The target is an LpdD-like chaperone-like domain-containing protein from Clostridia.

Target sequence: METDNFWEIKKKLTFTEICVEVRRLGDDYHILVSGGECPHIGCTVLAIPRPSLDGSGKMSSTASVLNVTGHKDEEVCRYLAEKVSAGKKTTVVCTGGIHMDGITKEQIAEIVEAMRIIAGEIVDK

Starting antibody Fv, with heavy (HC) and light (LC) chains each numbered sequentially: VH: QVQLVQSGAEVKKPGSSVKVSCKASGYTLSNYFTHWVRQAPGQGLEWIGWILPPFNLIEYNEKFKGKATITADESTNTAYMELSSLRSEDTAVYYCARLDSDSEDQYWGQGTLVTVSS VL: DIQMTQSPSTLSASVGDRVTITCRSSQSLSHGNSKNYLEWYQQKPGKAPKLLIYKASNLASGVPARFSGSGSGTEFTLTISSLQPDDFATYYCFQNLYDTSTFGQGTKVEVK

All structures and binding outcomes here are predictions, with no affinity measurements behind them.

What does HC Asp102Gly do? Predicted affinity increases. The CDR-H3 aspartate lies against the target's Glu106, whereas glycine makes no lasting contact. Separating two negative charges probably explains the gain. This variant becomes the parent sequence.

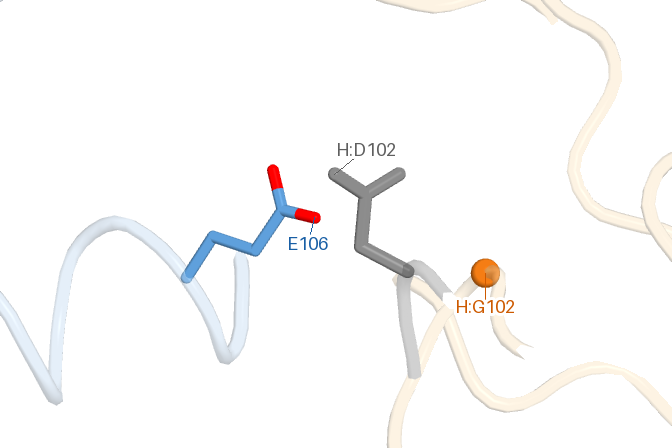
HC Asp102Gly beside target Glu106, with the old side chain in gray, the new in orange and the target in blue. Here and below, any dashes link polar atoms that lie close in one sampled model; the description keeps to bonds found in a majority of the models.

How does HC Ser101Ala + LC Leu97Gly fare? It scores below the parent sequence. In CDR-H3, both serine and alanine only graze target Lys105 and Glu106. In CDR-L3, glycine keeps the backbone hydrogen bond to Lys105 but loses leucine's contact with target Thr104. LC Lys35 gains a salt bridge to Glu106, while HC Asn31 loses its hydrogen bond to target Arg116 and LC Asn96 stops packing against Lys105. The round cannot separate the two swaps.

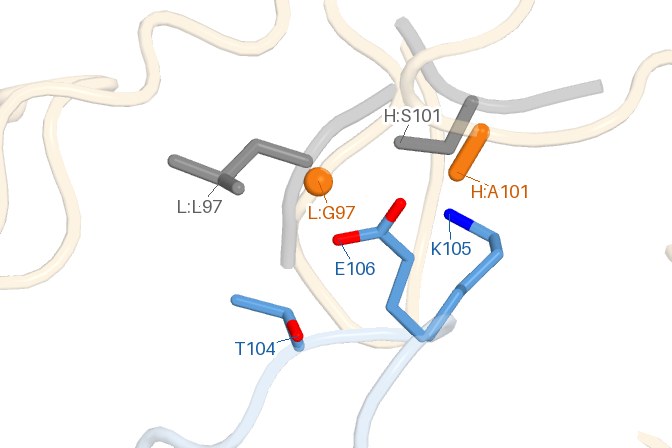
HC Ser101Ala + LC Leu97Gly with target Thr104, Lys105 and Glu106.

What comes of LC Tyr98Thr + Thr100Trp? Predicted affinity decreases. Both CDR-L3 positions keep their backbone hydrogen bonds to target Lys105, but the smaller threonine lacks tyrosine's contact with target Gly102, and tryptophan adds nothing. Either lost packing or unused bulk could be responsible.

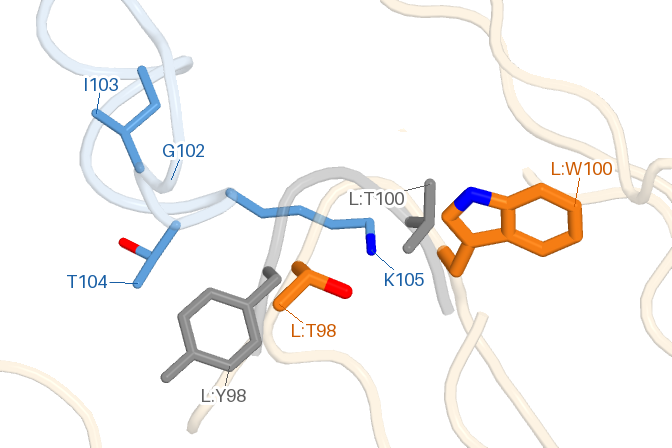
LC Tyr98Thr + Thr100Trp near target Gly102 through Lys105.

How does HC Asn31Tyr + Leu57Ile compare? It scores about level, so the parent sequence stays. In CDR-H1, tyrosine trades a hydrogen bond to target Arg116 for packing against Arg116 and Val112. In CDR-H2, isoleucine rests on target Glu75 as leucine does. The gains and losses may simply cancel.

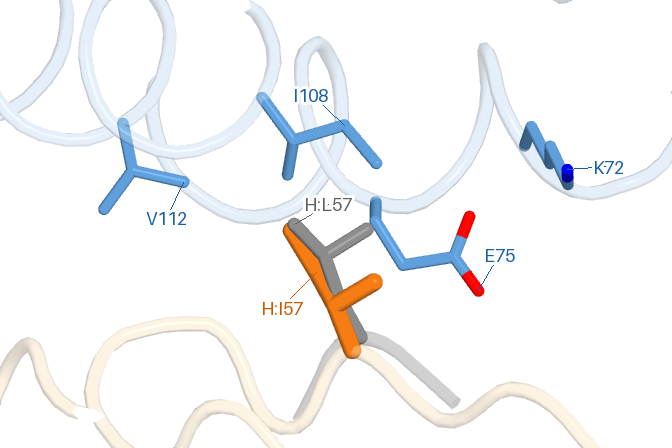
HC Leu57Ile among target Lys72, Glu75, Ile108 and Val112.

What happens with HC Phe55Ile + LC Asn96Ala? The pair scores below the parent sequence. In CDR-H2, isoleucine keeps phenylalanine's contacts with target Tyr79, Val112 and Met115 and adds Glu75, while HC Leu52 and Leu57 pick up hydrophobic contacts. In CDR-L3, however, alanine cannot make asparagine's hydrogen bond to target Lys105 and hardly reaches it. HC Asn31 also loses its bond to target Arg116. These lost bonds are a plausible cause, though neither swap is tested alone.

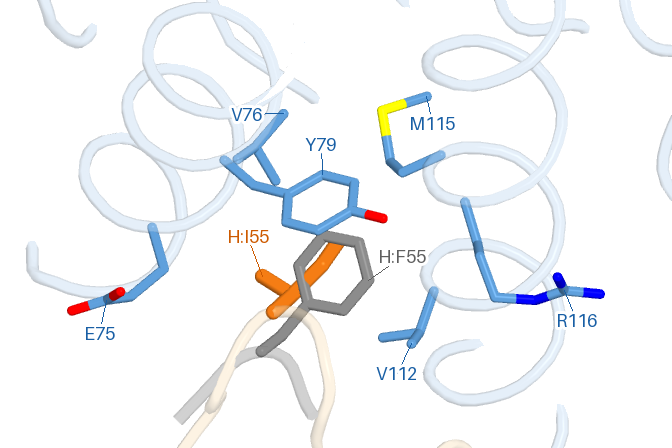
HC Phe55Ile with target Glu75, Val76, Tyr79, Val112, Met115 and Arg116.

What is the effect of LC Thr100Tyr + Ser101Tyr? Predicted affinity decreases sharply, and the complex can no longer be modelled reliably. Both original CDR-L3 residues hydrogen bond to target Lys105, threonine through its backbone. Two large rings may crowd the space around that lysine.

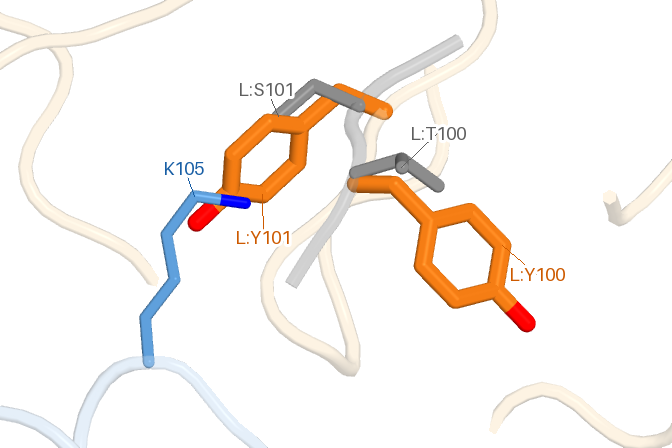
LC Thr100Tyr + Ser101Tyr laid onto the parent sequence's pose, beside target Lys105.

What does LC Asn33Asp do? Predicted affinity is essentially unchanged, and the swap is not kept. Neither side chain at this CDR-L1 position holds a contact with the target, so the added charge apparently has nothing to act on.

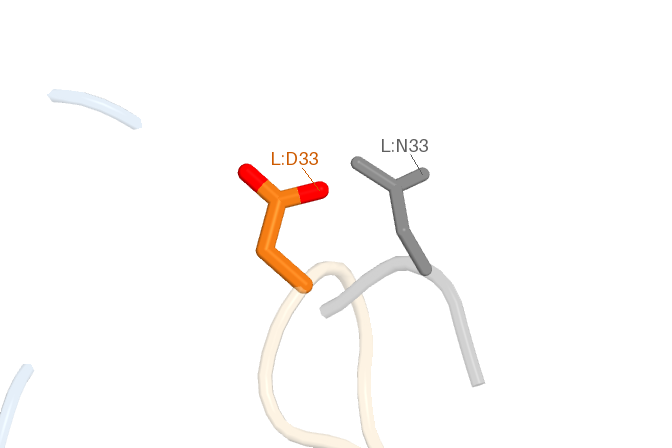
LC Asn33Asp, with the old binder laid onto the new pose and no target residue close enough to draw.

Where does HC Asn31Glu + Leu57Glu land? It scores about the same as the parent sequence, which stays. HC Glu31 loses the hydrogen bond to target Arg116 and forms no salt bridge in its place. HC Glu57 gives up packing on target Glu75, merely brushing it, Lys72 and Ile108. New hydrogen bonds, from LC His31 to the target's Gly102 backbone and from LC Ser34 to target Glu106, may compensate.

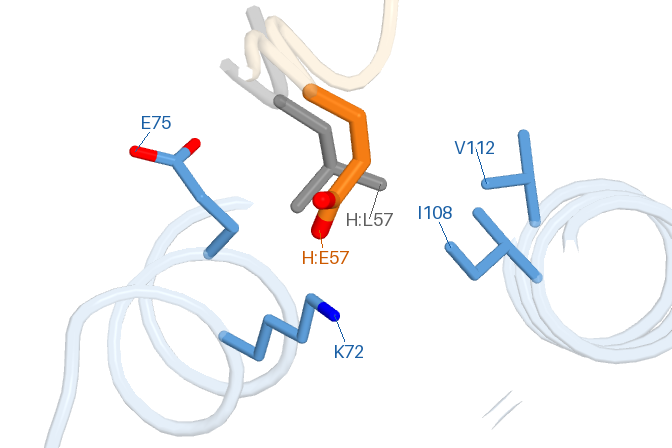
HC Leu57Glu among target Lys72, Glu75, Ile108 and Val112.

How does LC Tyr98Glu + Ser101Tyr turn out? It scores far below the parent sequence, with no dependable binding pose. The swaps replace a ring that rests on target Gly102 and a small hydroxyl side chain that bonds to target Lys105. Both rounds containing LC Ser101Tyr lose the pose, suggesting little room there, although each includes another swap.

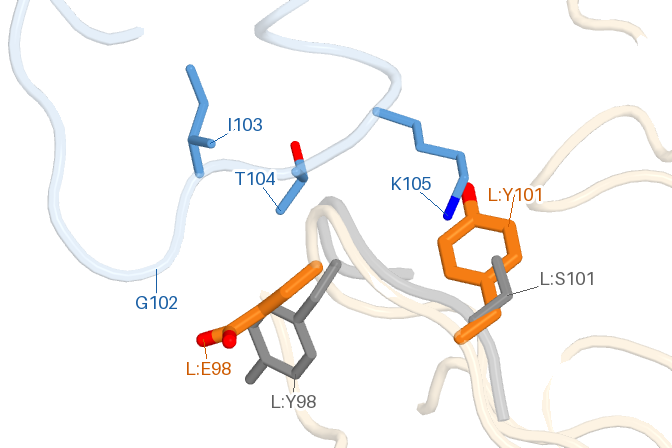
LC Tyr98Glu + Ser101Tyr laid onto the parent sequence's pose, near target Gly102 through Lys105.

What follows from LC Leu97Ser + Asp99Tyr? Predicted affinity decreases steeply. Serine loses both leucine's contact with target Thr104 and the backbone bond to Lys105. Aspartate offers a salt bridge to target Lys72, plus a backbone bond and packing with Ile103, whereas tyrosine only lies against Ile108. LC His31, Asn96 and Thr100 also shed contacts, so CDR-L3 and its surroundings seem to lose their fit to the target loop.

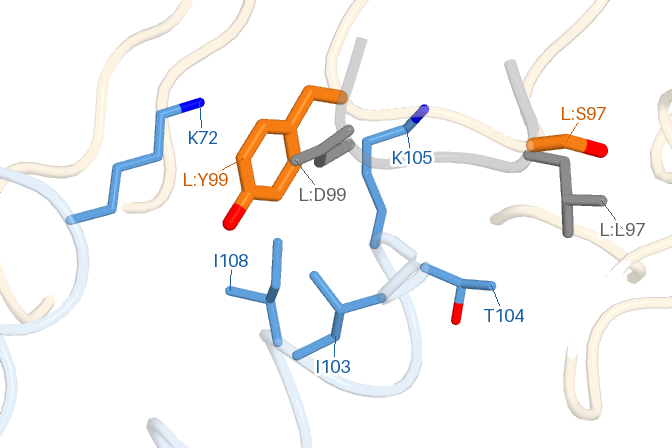
LC Leu97Ser + Asp99Tyr with target Lys72, Ile103, Thr104, Lys105 and Ile108.

What about HC Phe33Val + LC Tyr98Trp? This variant falls far below the parent sequence, and its placement on the target is uncertain. The CDR-H1 phenylalanine covers target Lys105 and Ile108, and valine may be too short to do so. Tryptophan may also fit poorly where tyrosine meets target Gly102. Every replacement of LC Tyr98 accompanies a predicted loss, but always with a second swap.

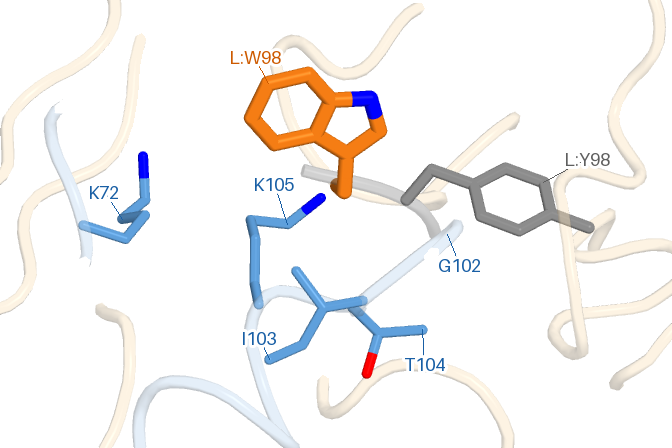
LC Tyr98Trp near target Lys72 and Gly102 through Lys105.

What does HC Pro53Leu + Pro54Phe bring? Predicted affinity increases, and both CDR-H2 swaps enter the parent sequence. HC position 53 has no stable target contact before or after. At HC 54, proline touches only target Arg116, while phenylalanine also reaches Tyr79, Val112 and Met115. HC Phe55 shifts from Tyr79 to target Ile108 and Ile111, HC Asn31 packs against Arg116 instead of bonding to it, and HC Leu57 leaves target Glu75. Better coverage of this largely hydrophobic helical surface is a likely benefit, though removing two prolines may also reshape the loop.

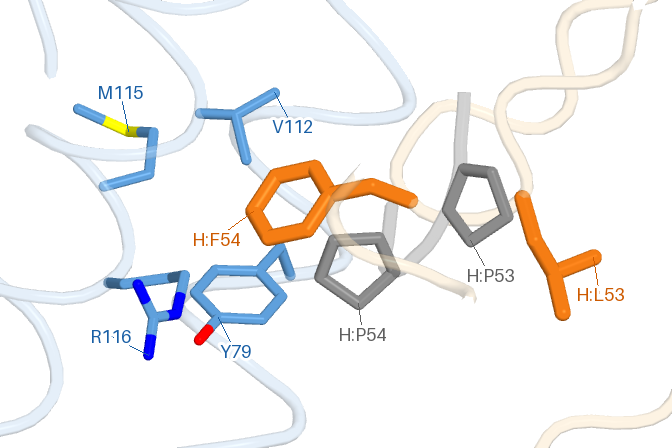
HC Pro53Leu + Pro54Phe with target Tyr79, Val112, Met115 and Arg116.

How does HC Asn31Tyr + Phe54Val perform? It scores above the parent sequence and replaces it. Asparagine touches only target Arg116, but tyrosine lies against Tyr79, Val112 and Arg116 and hydrogen bonds to Tyr79. Valine keeps Tyr79 and Val112 while releasing Met115 and Arg116. Elsewhere, HC Phe55 leaves target Ile108 and HC Ser101 leaves Lys105. Since HC Asn31Tyr brings no net gain when paired with Leu57Ile, its value may depend on the altered CDR-H2, with valine leaving room for the ring.

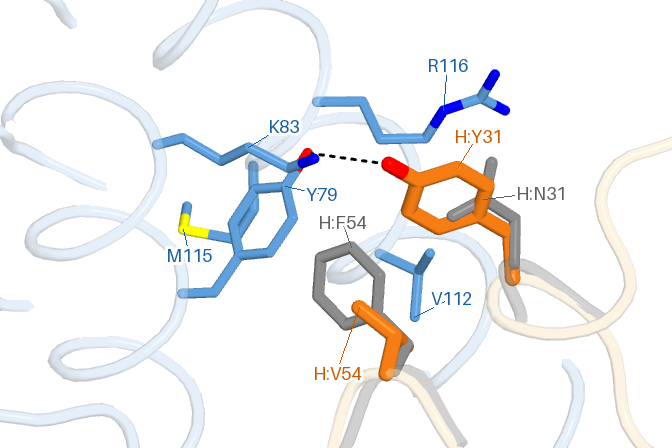
HC Asn31Tyr + Phe54Val with target Tyr79, Lys83, Val112, Met115 and Arg116.

What does LC Leu97Gly do by itself? Predicted affinity holds about steady, and leucine is retained. Glycine again keeps the backbone bond to target Lys105 and loses Thr104, which LC Tyr37 now contacts. HC Ser101 takes up packing against Lys105 as LC Asn96 gives it up. The backbone seems to matter more than the side chain here. The earlier loss with this swap may reflect HC Ser101Ala or the different parent sequence.

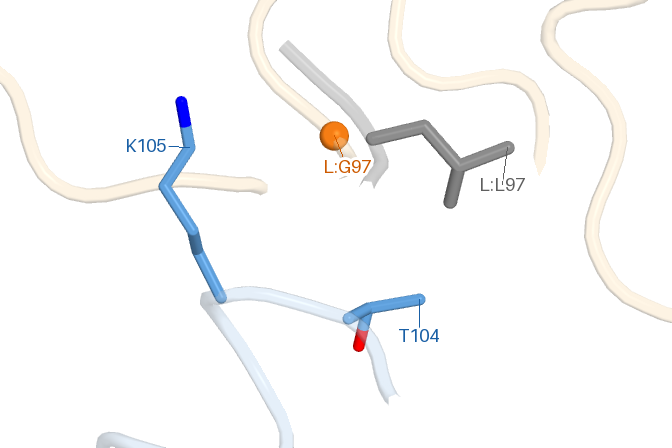
LC Leu97Gly beside target Thr104 and Lys105.

The best design carries HC Asn31Tyr + Pro53Leu + Pro54Val + Asp102Gly with an unchanged LC. It scores far above the start and has a confidently predicted interface.

Final sequence: VH: QVQLVQSGAEVKKPGSSVKVSCKASGYTLSYYFTHWVRQAPGQGLEWIGWILLVFNLIEYNEKFKGKATITADESTNTAYMELSSLRSEDTAVYYCARLDSGSEDQYWGQGTLVTVSS VL: DIQMTQSPSTLSASVGDRVTITCRSSQSLSHGNSKNYLEWYQQKPGKAPKLLIYKASNLASGVPARFSGSGSGTEFTLTISSLQPDDFATYYCFQNLYDTSTFGQGTKVEVK

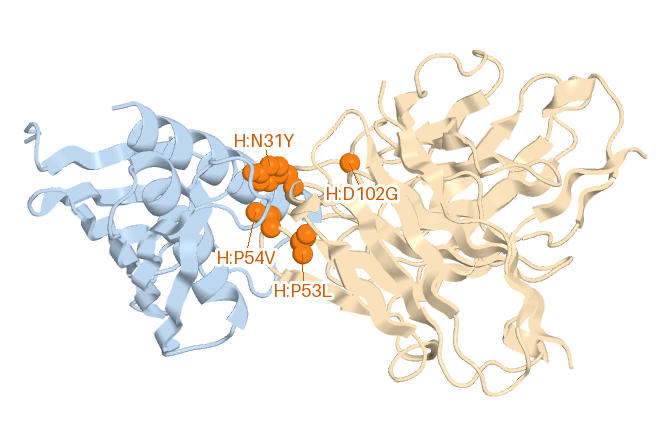
The final complex, with the target in pale blue, the binder in pale orange and side chains that differ from the start as orange spheres.

The predictions favor a binder that encloses target Lys105, with aromatic rings at HC 33 and 50, small polar side chains at LC 96 and 101, and backbone hydrogen bonds from LC 97 and 98. LC Tyr98 also covers the target loop at Ile103 and Thr104. Variants that put bulky rings at LC 99 to 101, replace LC Tyr98 or shrink HC Phe33 all score lower, although each comes from paired swaps.

On the target's helical surface around Val76, Tyr79, Ile111 and Val112, the predictions favor hydrophobic side chains of complementary sizes: HC Val54 and Phe55, joined by HC Tyr31, which adds a hydrogen bond. HC 57 and LC 33 appear more tolerant. Near target Glu106, they favor avoiding an acid at HC 102, and in the final model that glutamate pairs with LC Lys55 and Tyr37.